# Shaping a nanobody against regX3

One glutamate stands out on this face of the sensory transduction protein regX3, from Bacillota. It lies on a strand where all three binding loops (CDRs) of the starting nanobody met it.

Target sequence: MEEQNANHSWINNDPLTIVETEFLHFCLEYRLVEVAGQEIELTAKEFDILALLILNPHRVFTYEMIMDIVWNEECNKYSRKAINNHISNLRKKLKTIPEMPDYIKSVHSVGYKFEM

Starting nanobody: QVQLQESGGGLVQPGGSLRLSCAASGFTFSRFSMYWVRQAPEKGLEWVSTIFRAGNFTYYKDSVKGRFTVSRDNAKNTLYLQMNSLKPEDAAQYYCAKIRQSGGINITTSAEDLYRGQGTQVTVSS

The predicted pose of the binder on its target:
């Protein structure tokens, strides 16, 4: 029933999905990333990759999963390079101060995860 | 331990103003984003506003944008909510809030995930 699914009055409550660590503030709905008081401007793909990883901490996302979820495409021989390049740019943008941990971890030959 | 003590509520007429304060202690205030949430009788807890740890970014529930202003003074460990052009639907118990965790990766998807003070009552009547 439409009313039961509409029981989630998020519009009236304006629910926000917030992820915070010691250094990082992330808001999904506003597509906002802040490190140490500074807003970080990400491309759409960079933000979508970060959102996937940060909302599922400790979970490994394979290259195939990232291509499917973020690009809505099947993985091909160029996909790993594209993902690695976006991750590289994303890591560089997040590293605004020396104390910023490298939260995005490579899982060699498999993919990536977000963790402390 | 963590203490959040709200004050400044009261009775106002529609169109009036109130300024809420929240004194924070027991944690490093300047490291945490802070939240205002509210609850009217027979209603669930409702997010009102968020302010980032440095005070440089603010977010508001759509129905209060342009009327409410959240701010903080990290030197005084104090959070504020300036409420102007108050309407009857703003009447509620207002709570200062923060995330519950003190480290790691913390995901907040609703106001119920937050640690709140005791609150201060705002009543709007003609």
């Amino acid at each position: 029933m439409e009313e039961q699914n509409a029981n989630h009055s998020w519009i009236n409550n304006d629910p926000l999905t917030i992820v915070e660590t010691e250094f990082l503030h992330f808001c999904l709905e506003y597509r906002l990333v802040e490190v140490a008081g500074q807003e970080i401007e990400l491309t759409a793909k960079e933000f979508d990759i970060l959102a996937l990883l940060i909302l599922n901490p400790h979970r490994v996302f394979t290259y195939e999963m990232i291509m499917d979820i973020v690009w809505n495409e099947e993985c091909n021989k160029y996909s790993r390079k594209a993902i690695n390049n976006h991750i590289s740019n994303l890591r560089k943008k997040l590293k605004t101060i020396p104390e910023m941990p490298d939260y995005i971890k490579s899982v060699h030959s498999v993919g990536y995860k977000f963790e402390m | 331990q963590v203490q959040l003590q709200e004050s400044g509520g009261g009775l106002v007429q529609p169109g009036g103003s109130l300024r809420l304060s929240c004194a924070a202690s027991g944690f490093t205030f300047s490291r945490f984003s802070m939240y205002w949430v509210r609850q009217a009788p027979e209603k669930g807890l409702e997010w009102v506003s968020t302010i980032f740890r440095a005070g440089n970014f603010t977010y508001y529930k759509d129905s209060v944008k342009g009327r409410f202003t959240v701010s903080r003074d990290n030197a005084k460990n104090t959070l504020y909510l300036q409420m102007n052009s108050l309407k009857p639907e703003d009447a509620a118990q207002y709570y200062c809030a923060k995330i519950r965790q003190s480290g790691g990766i913390n995901i907040t998807t609703s106001a119920e995930d937050l640690y709140r003070g005791q609150g201060t009552q705002v009543t709007v009547s003609s």

That glutamate, target Glu20, formed hydrogen bonds with the nanobody's Ser33 and Tyr35 and paired backbones with its Asn106. Target residues are always identified as such below; all others are the nanobody's, numbered sequentially along the chain. Every structure and effect on binding described here was computed, and none was measured in a laboratory. Each candidate was made from the best design so far, the incumbent, and compared with it.

## 1. F52L and G104H

Phe52 in CDR2 rested against target His25 and Glu34, while Gly104 in CDR3 skimmed the region around target Glu20. The candidate was about level by the score, so the incumbent stayed. In a shifted pose, Leu52 kept both partners and His104 met target Val19, suggesting that position 52 did not need a ring.

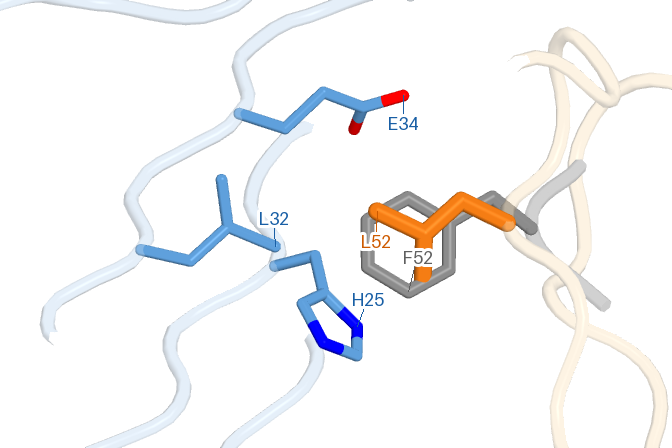
F52L beside target His25, Leu32 and Glu34, with the old side chain gray, the new one orange and target residues blue. These views use one predicted model apiece and draw its polar contacts as dashes; some don't hold up in repeat predictions, and the text doesn't count them.

## 2. T108I

Thr108 in CDR3 shared a backbone hydrogen bond with target Ile18. The edit was expected to help greatly and was carried forward. Ile108 kept the bond and also packed against target Ile18, probably because an entirely nonpolar side chain suited that hydrophobic neighbour.

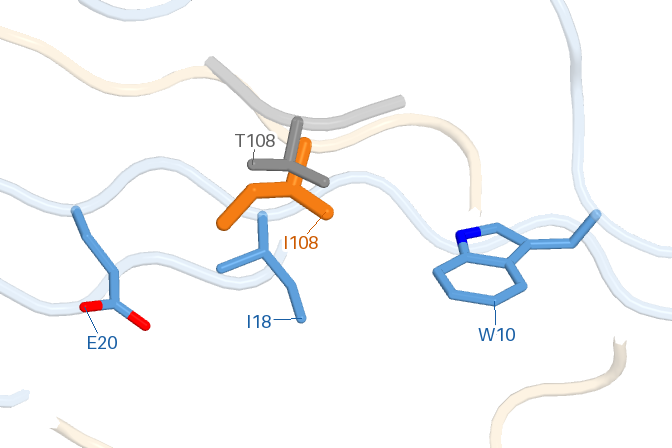
T108I with target Trp10, Ile18 and Glu20.

## 3. Y35K and N56T

Tyr35 in CDR1 hydrogen-bonded to target Glu20, and Asn56 in CDR2 to the backbone of target Gly37. This candidate was far inferior by the score. It could not be placed reliably on the target, so its contacts offered no explanation.

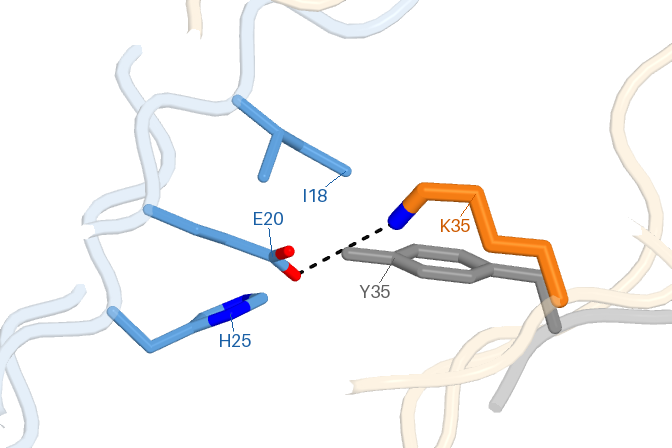
Y35K with target Ile18, Glu20 and His25.

## 4. F52L and A54D

Phe52 lay against target His25, Glu34 and Gly37, whereas nearby Ala54 had no stable partner. Superior by the score, the candidate became the incumbent. Leu52 still met target His25 and Glu34, and Asp54 only grazed target Gly37. These contacts did not explain the gain, and neither edit was tested alone.

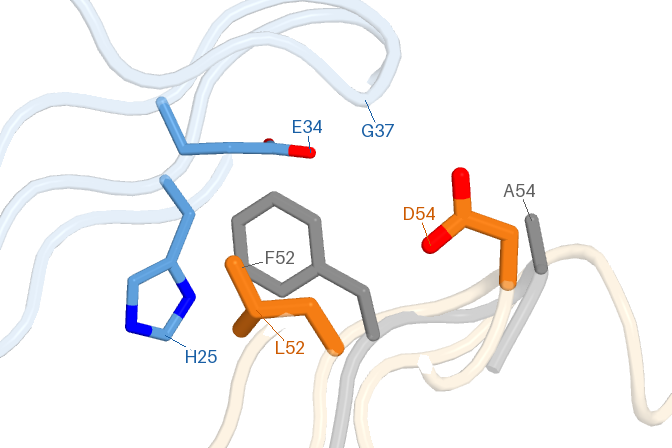
F52L and A54D with target His25, Glu34 and Gly37.

## 5. F57K and I108T

Phe57 in CDR2 contacted target Leu32 and Glu39, and Ile108 leaned on target Ile18. Together the edits were expected to hurt badly. Lys57 formed a salt bridge with target Glu39, but both positions lost their packing and the pose moved. Undoing the favourable T108I probably contributed, leaving the lysine's own effect uncertain.

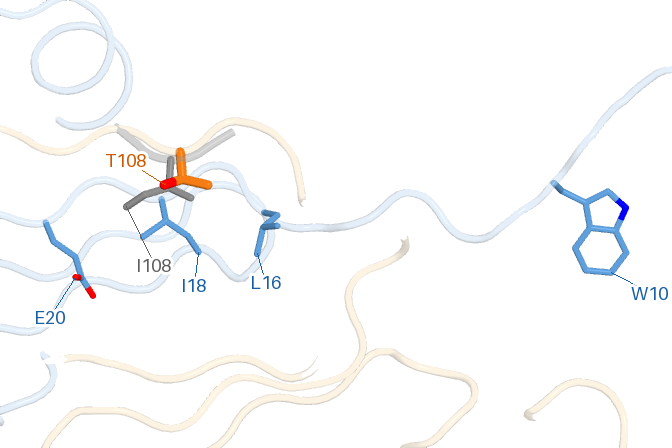
I108T with target Trp10, Leu16, Ile18 and Glu20.

## 6. L52H

Leu52 sat against target His25 and Glu34. By the score, histidine was far inferior. It retained only the contact with target His25, so a flat, polar ring may have fitted this spot less well than leucine.

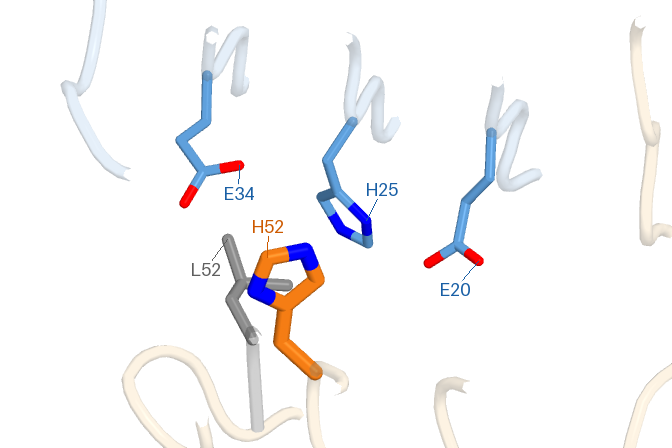
L52H with target Glu20, His25 and Glu34.

## 7. T109S and S110N

In CDR3, Thr109 brushed the loop around target Trp10, and Ser110 rested on target Ser9. The pair was expected to hurt considerably. Both new residues made only glancing contacts, and framework Lys61 lost its salt bridge to target Asp14, hinting at a looser fit along this loop.

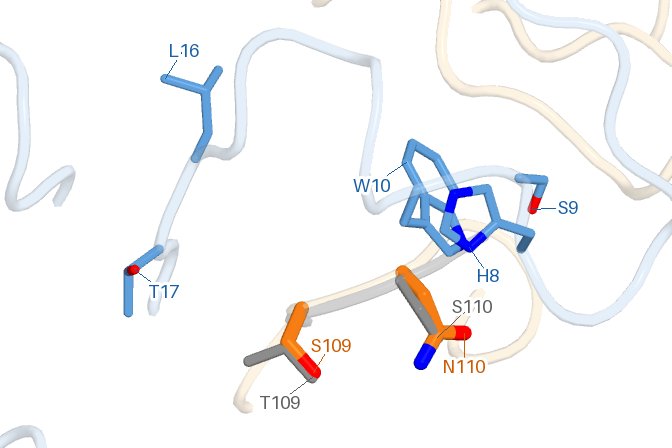
T109S and S110N with target His8, Ser9, Trp10 and Leu16.

## 8. S110L

Ser110, next to target Ser9, was now changed alone. The result was inferior by the score. Leu110 found no lasting contact, although Arg53 gained a salt bridge to target Glu20. A larger, oily side chain probably suited this polar stretch poorly.

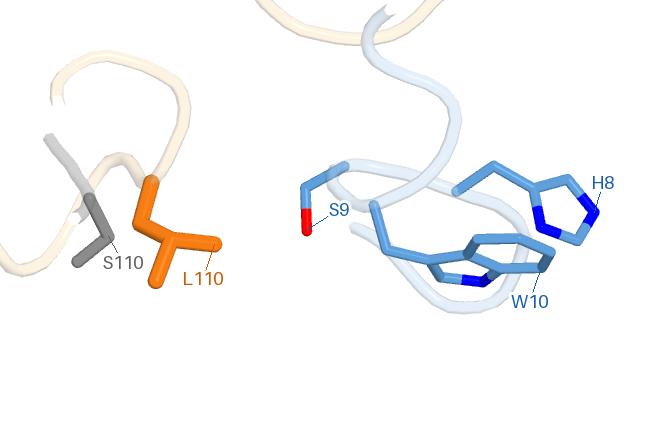
S110L with target His8, Ser9 and Trp10.

## 9. L52V and F57I

Leu52 touched target His25 and Glu34, while Phe57 touched target Leu32 and Glu39. The edits were expected to help, and both entered the incumbent. Val52 kept its partners, and Ile57 added target Glu34 to those of phenylalanine. The two smaller, branched side chains may have let CDR2 settle more snugly, though their contributions could not be separated.

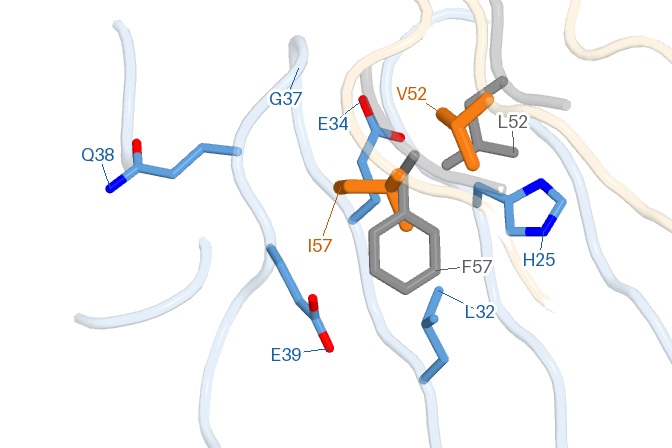
L52V and F57I with target His25, Leu32, Glu34 and Glu39.

## 10. V52Y and I107V

Val52 met target His25 and Glu34, and Ile107 in CDR3 lay on target Val19 and Pro57. The candidate proved far inferior by the score. Tyr52 kept both partners, but Val107 barely reached the target and Ile57 lost target Glu39. Crowding at position 52, a gap at 107, or both could have been responsible.

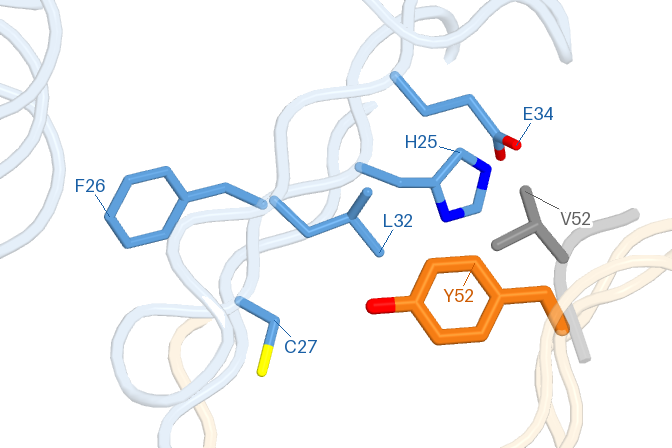
V52Y with target His25, Leu32 and Glu34.

## 11. I107W

Ile107 spanned target Val19 and Pro57. Tryptophan there was expected to hurt severely. It reached the same residues, but Ile99 and Asn106 lost contacts with target Glu20, suggesting that its bulk disturbed the rest of CDR3.

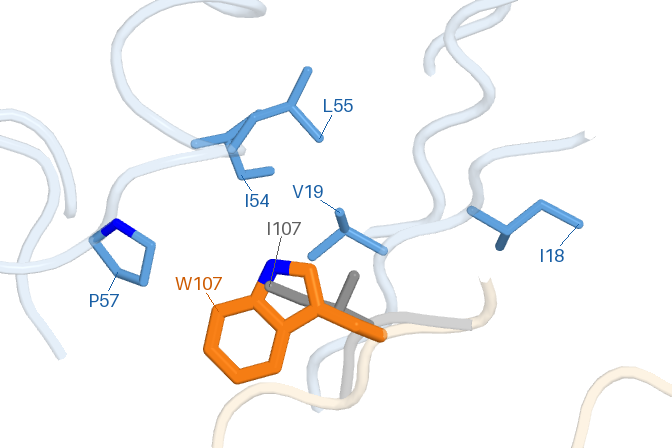
I107W with target Val19, Leu55 and Pro57.

## 12. V52W and N106G

Val52 adjoined target His25 and Glu34, while Asn106 held target Glu20 through both backbone and side chain. The score marked the candidate as far inferior. Trp52 added a hydrogen bond to target Glu34, but Gly106 kept only the backbone pairing. A more flexible CDR3 or an overfilled position 52 may have outweighed the new bond.

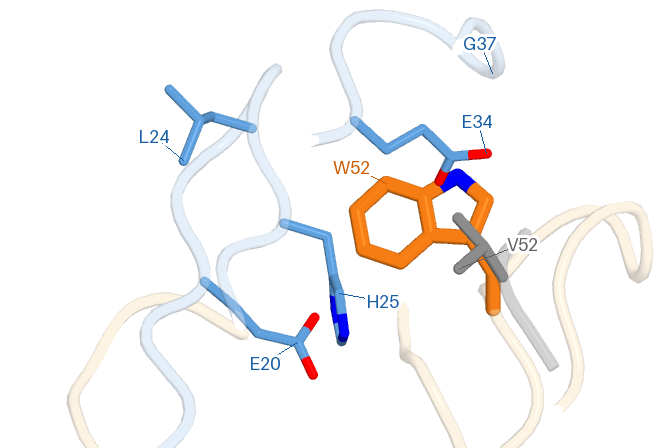
V52W with target Glu20, His25 and Glu34.

## 13. S102Y

Ser102 in CDR3 made only faint contact with target Glu22. The edit was expected to make little difference and was not kept. Tyr102 lay against that glutamate and hydrogen-bonded to it, perhaps gaining no more than it cost to displace water.

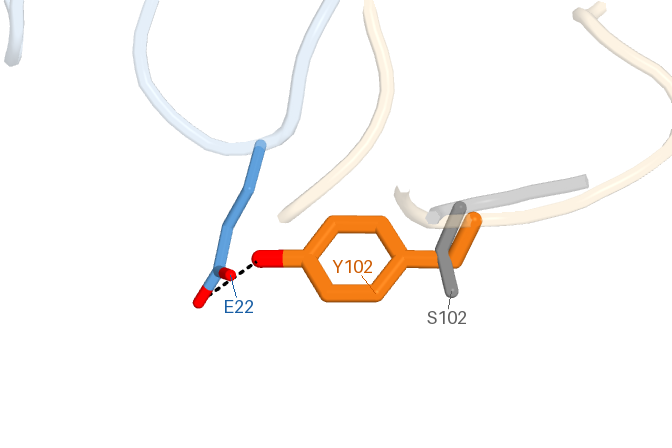
S102Y with target Glu22.

## 14. I99N and S110N

Ile99 in CDR3 pressed on target Glu20, and Ser110 now just skirted target His8, Ser9 and Trp10. This combination was inferior by the score. Asn110 bonded to the backbone of target His8, but Asn99 scarcely touched target Glu20, which also lost its hydrogen bond from Tyr35. The losses around the glutamate probably mattered more.

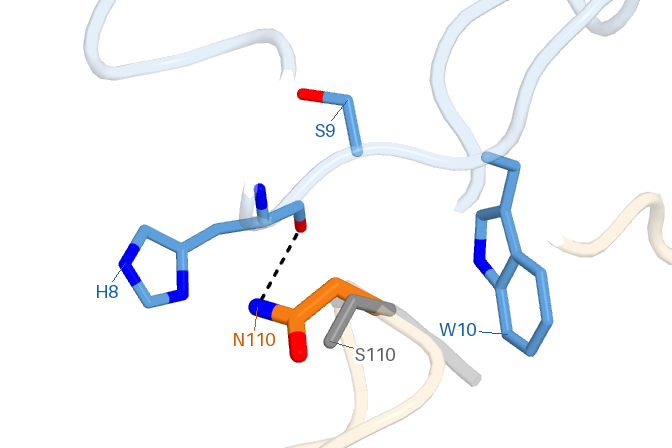
S110N with target His8, Ser9 and Trp10.

## 15. Y35N and I105V

Tyr35 bonded to target Glu20 and lay against target Ile18 and His25. Ile105 in CDR3 nestled among target Pro57, Phe114, Glu115 and Met116. Shortening both was expected to hurt greatly. The pose shifted, with Asn35 out of steady contact and Val105 merely brushing target Ile18 and Val19. Either lost anchor could have caused the move.

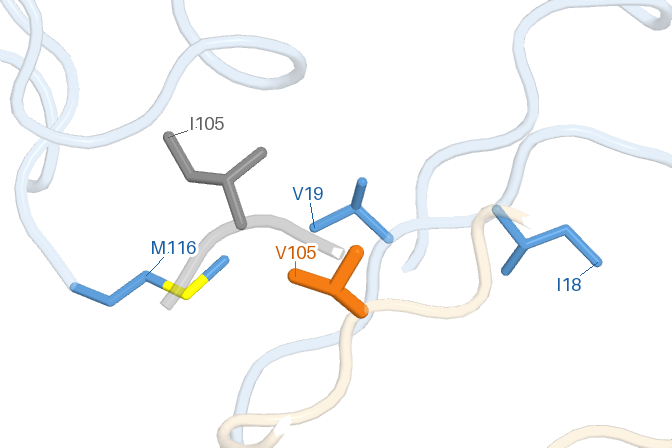
I105V with target Ile18, Val19 and Met116, the old binder laid onto the new pose.

## 16. Y35H

This edit changed only Tyr35, the partner of target Ile18, Glu20 and His25. The candidate was far inferior by the score. His35 only grazed target Ile18, and the pose moved. The shorter ring apparently could not supply tyrosine's combination of packing and a far-reaching hydroxyl.

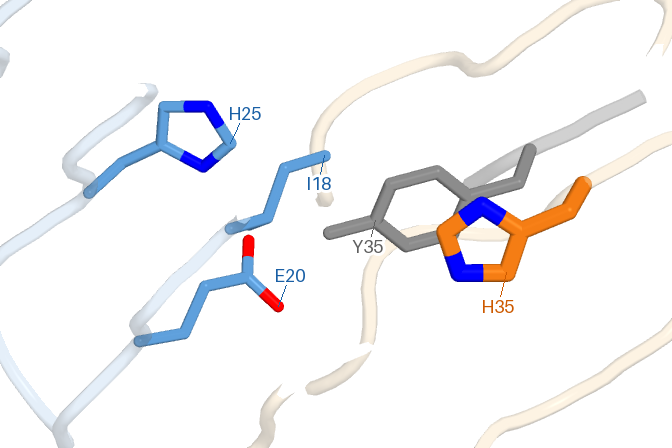
Y35H with target Ile18, Glu20 and His25.

## 17. R53E and N106Q

Arg53 in CDR2 formed a salt bridge with target Glu34, and Asn106 gripped target Glu20. These edits were expected to hurt heavily, and no dependable pose emerged. Repulsion between Glu53 and this acidic surface was a plausible cause, but there were no contacts to confirm it or to clear Gln106.

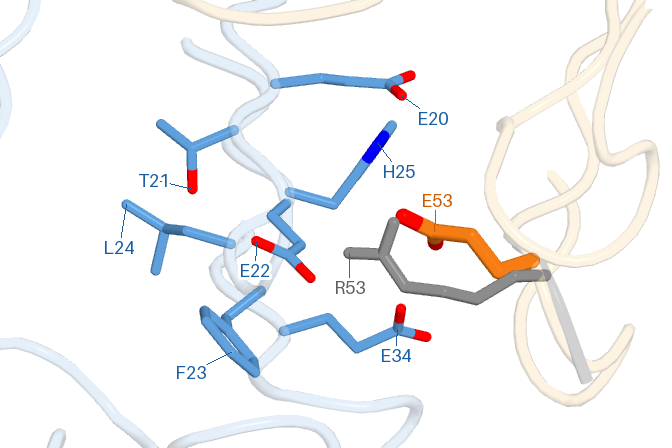
R53E with target Glu20, Glu22, His25 and Glu34.

## 18. A111Y and E112Q

In CDR3, Ala111 sat on target Trp10, and Glu112 lightly touched target Asn7 and His8. By the score, the candidate was inferior. Tyr111 only skimmed target Ser9, and Gln112 had no consistent partner. Tyrosine may have been too large for alanine's place against the tryptophan.

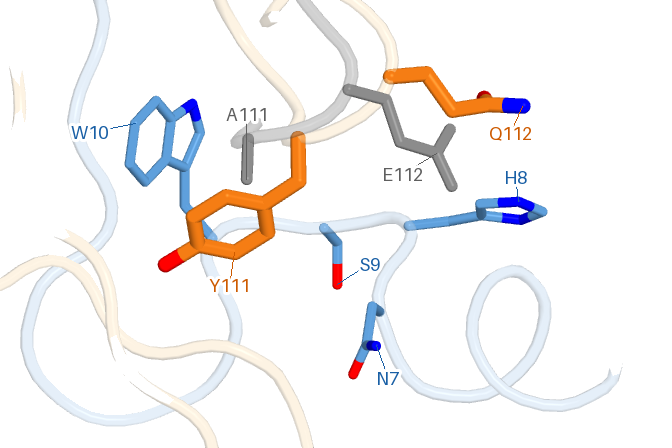
A111Y and E112Q with target Asn7, His8, Ser9 and Trp10.

## What the target wants

Candidate 9 was the best overall and far superior to the start by the score. It carried F52V, A54D, F57I and T108I, and its interface was predicted with confidence.

Final nanobody: QVQLQESGGGLVQPGGSLRLSCAASGFTFSRFSMYWVRQAPEKGLEWVSTIVRDGNITYYKDSVKGRFTVSRDNAKNTLYLQMNSLKPEDAAQYYCAKIRQSGGINIITSAEDLYRGQGTQVTVSS

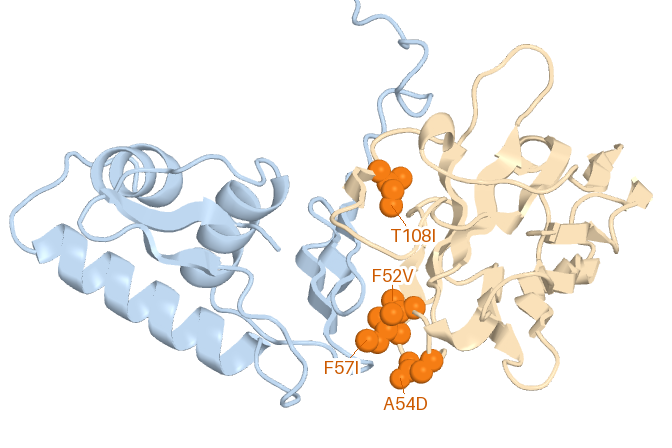
The final complex, with the target pale blue, the binder pale orange and side chains that differ from the start as orange spheres.

The predictions favoured a binder built around target Glu20, with hydrogen bonds from Ser33, Tyr35 and Asn106 and packing from Ile99. Along that strand and beside it, they favoured isoleucines in CDR3: Ile108 on target Ile18, Ile107 on target Val19 and Pro57, and Ile105 near target Phe114. Single edits gave the clearest support for Tyr35 and Ile108.

In CDR2, the preferred combination placed compact, nonpolar Val52 and Ile57 over target His25, Leu32 and Glu34, with a positive Arg53 alongside. Small residues at 110 and 111 suited the loop around target Trp10, which framework Val37 and Trp47 also contacted.

The predictions disfavoured shortening Tyr35, placing histidine at 52, and adding hydrophobic bulk at 107 or 110. Candidates that gained a hydrogen bond or salt bridge while giving up existing packing generally fared worse.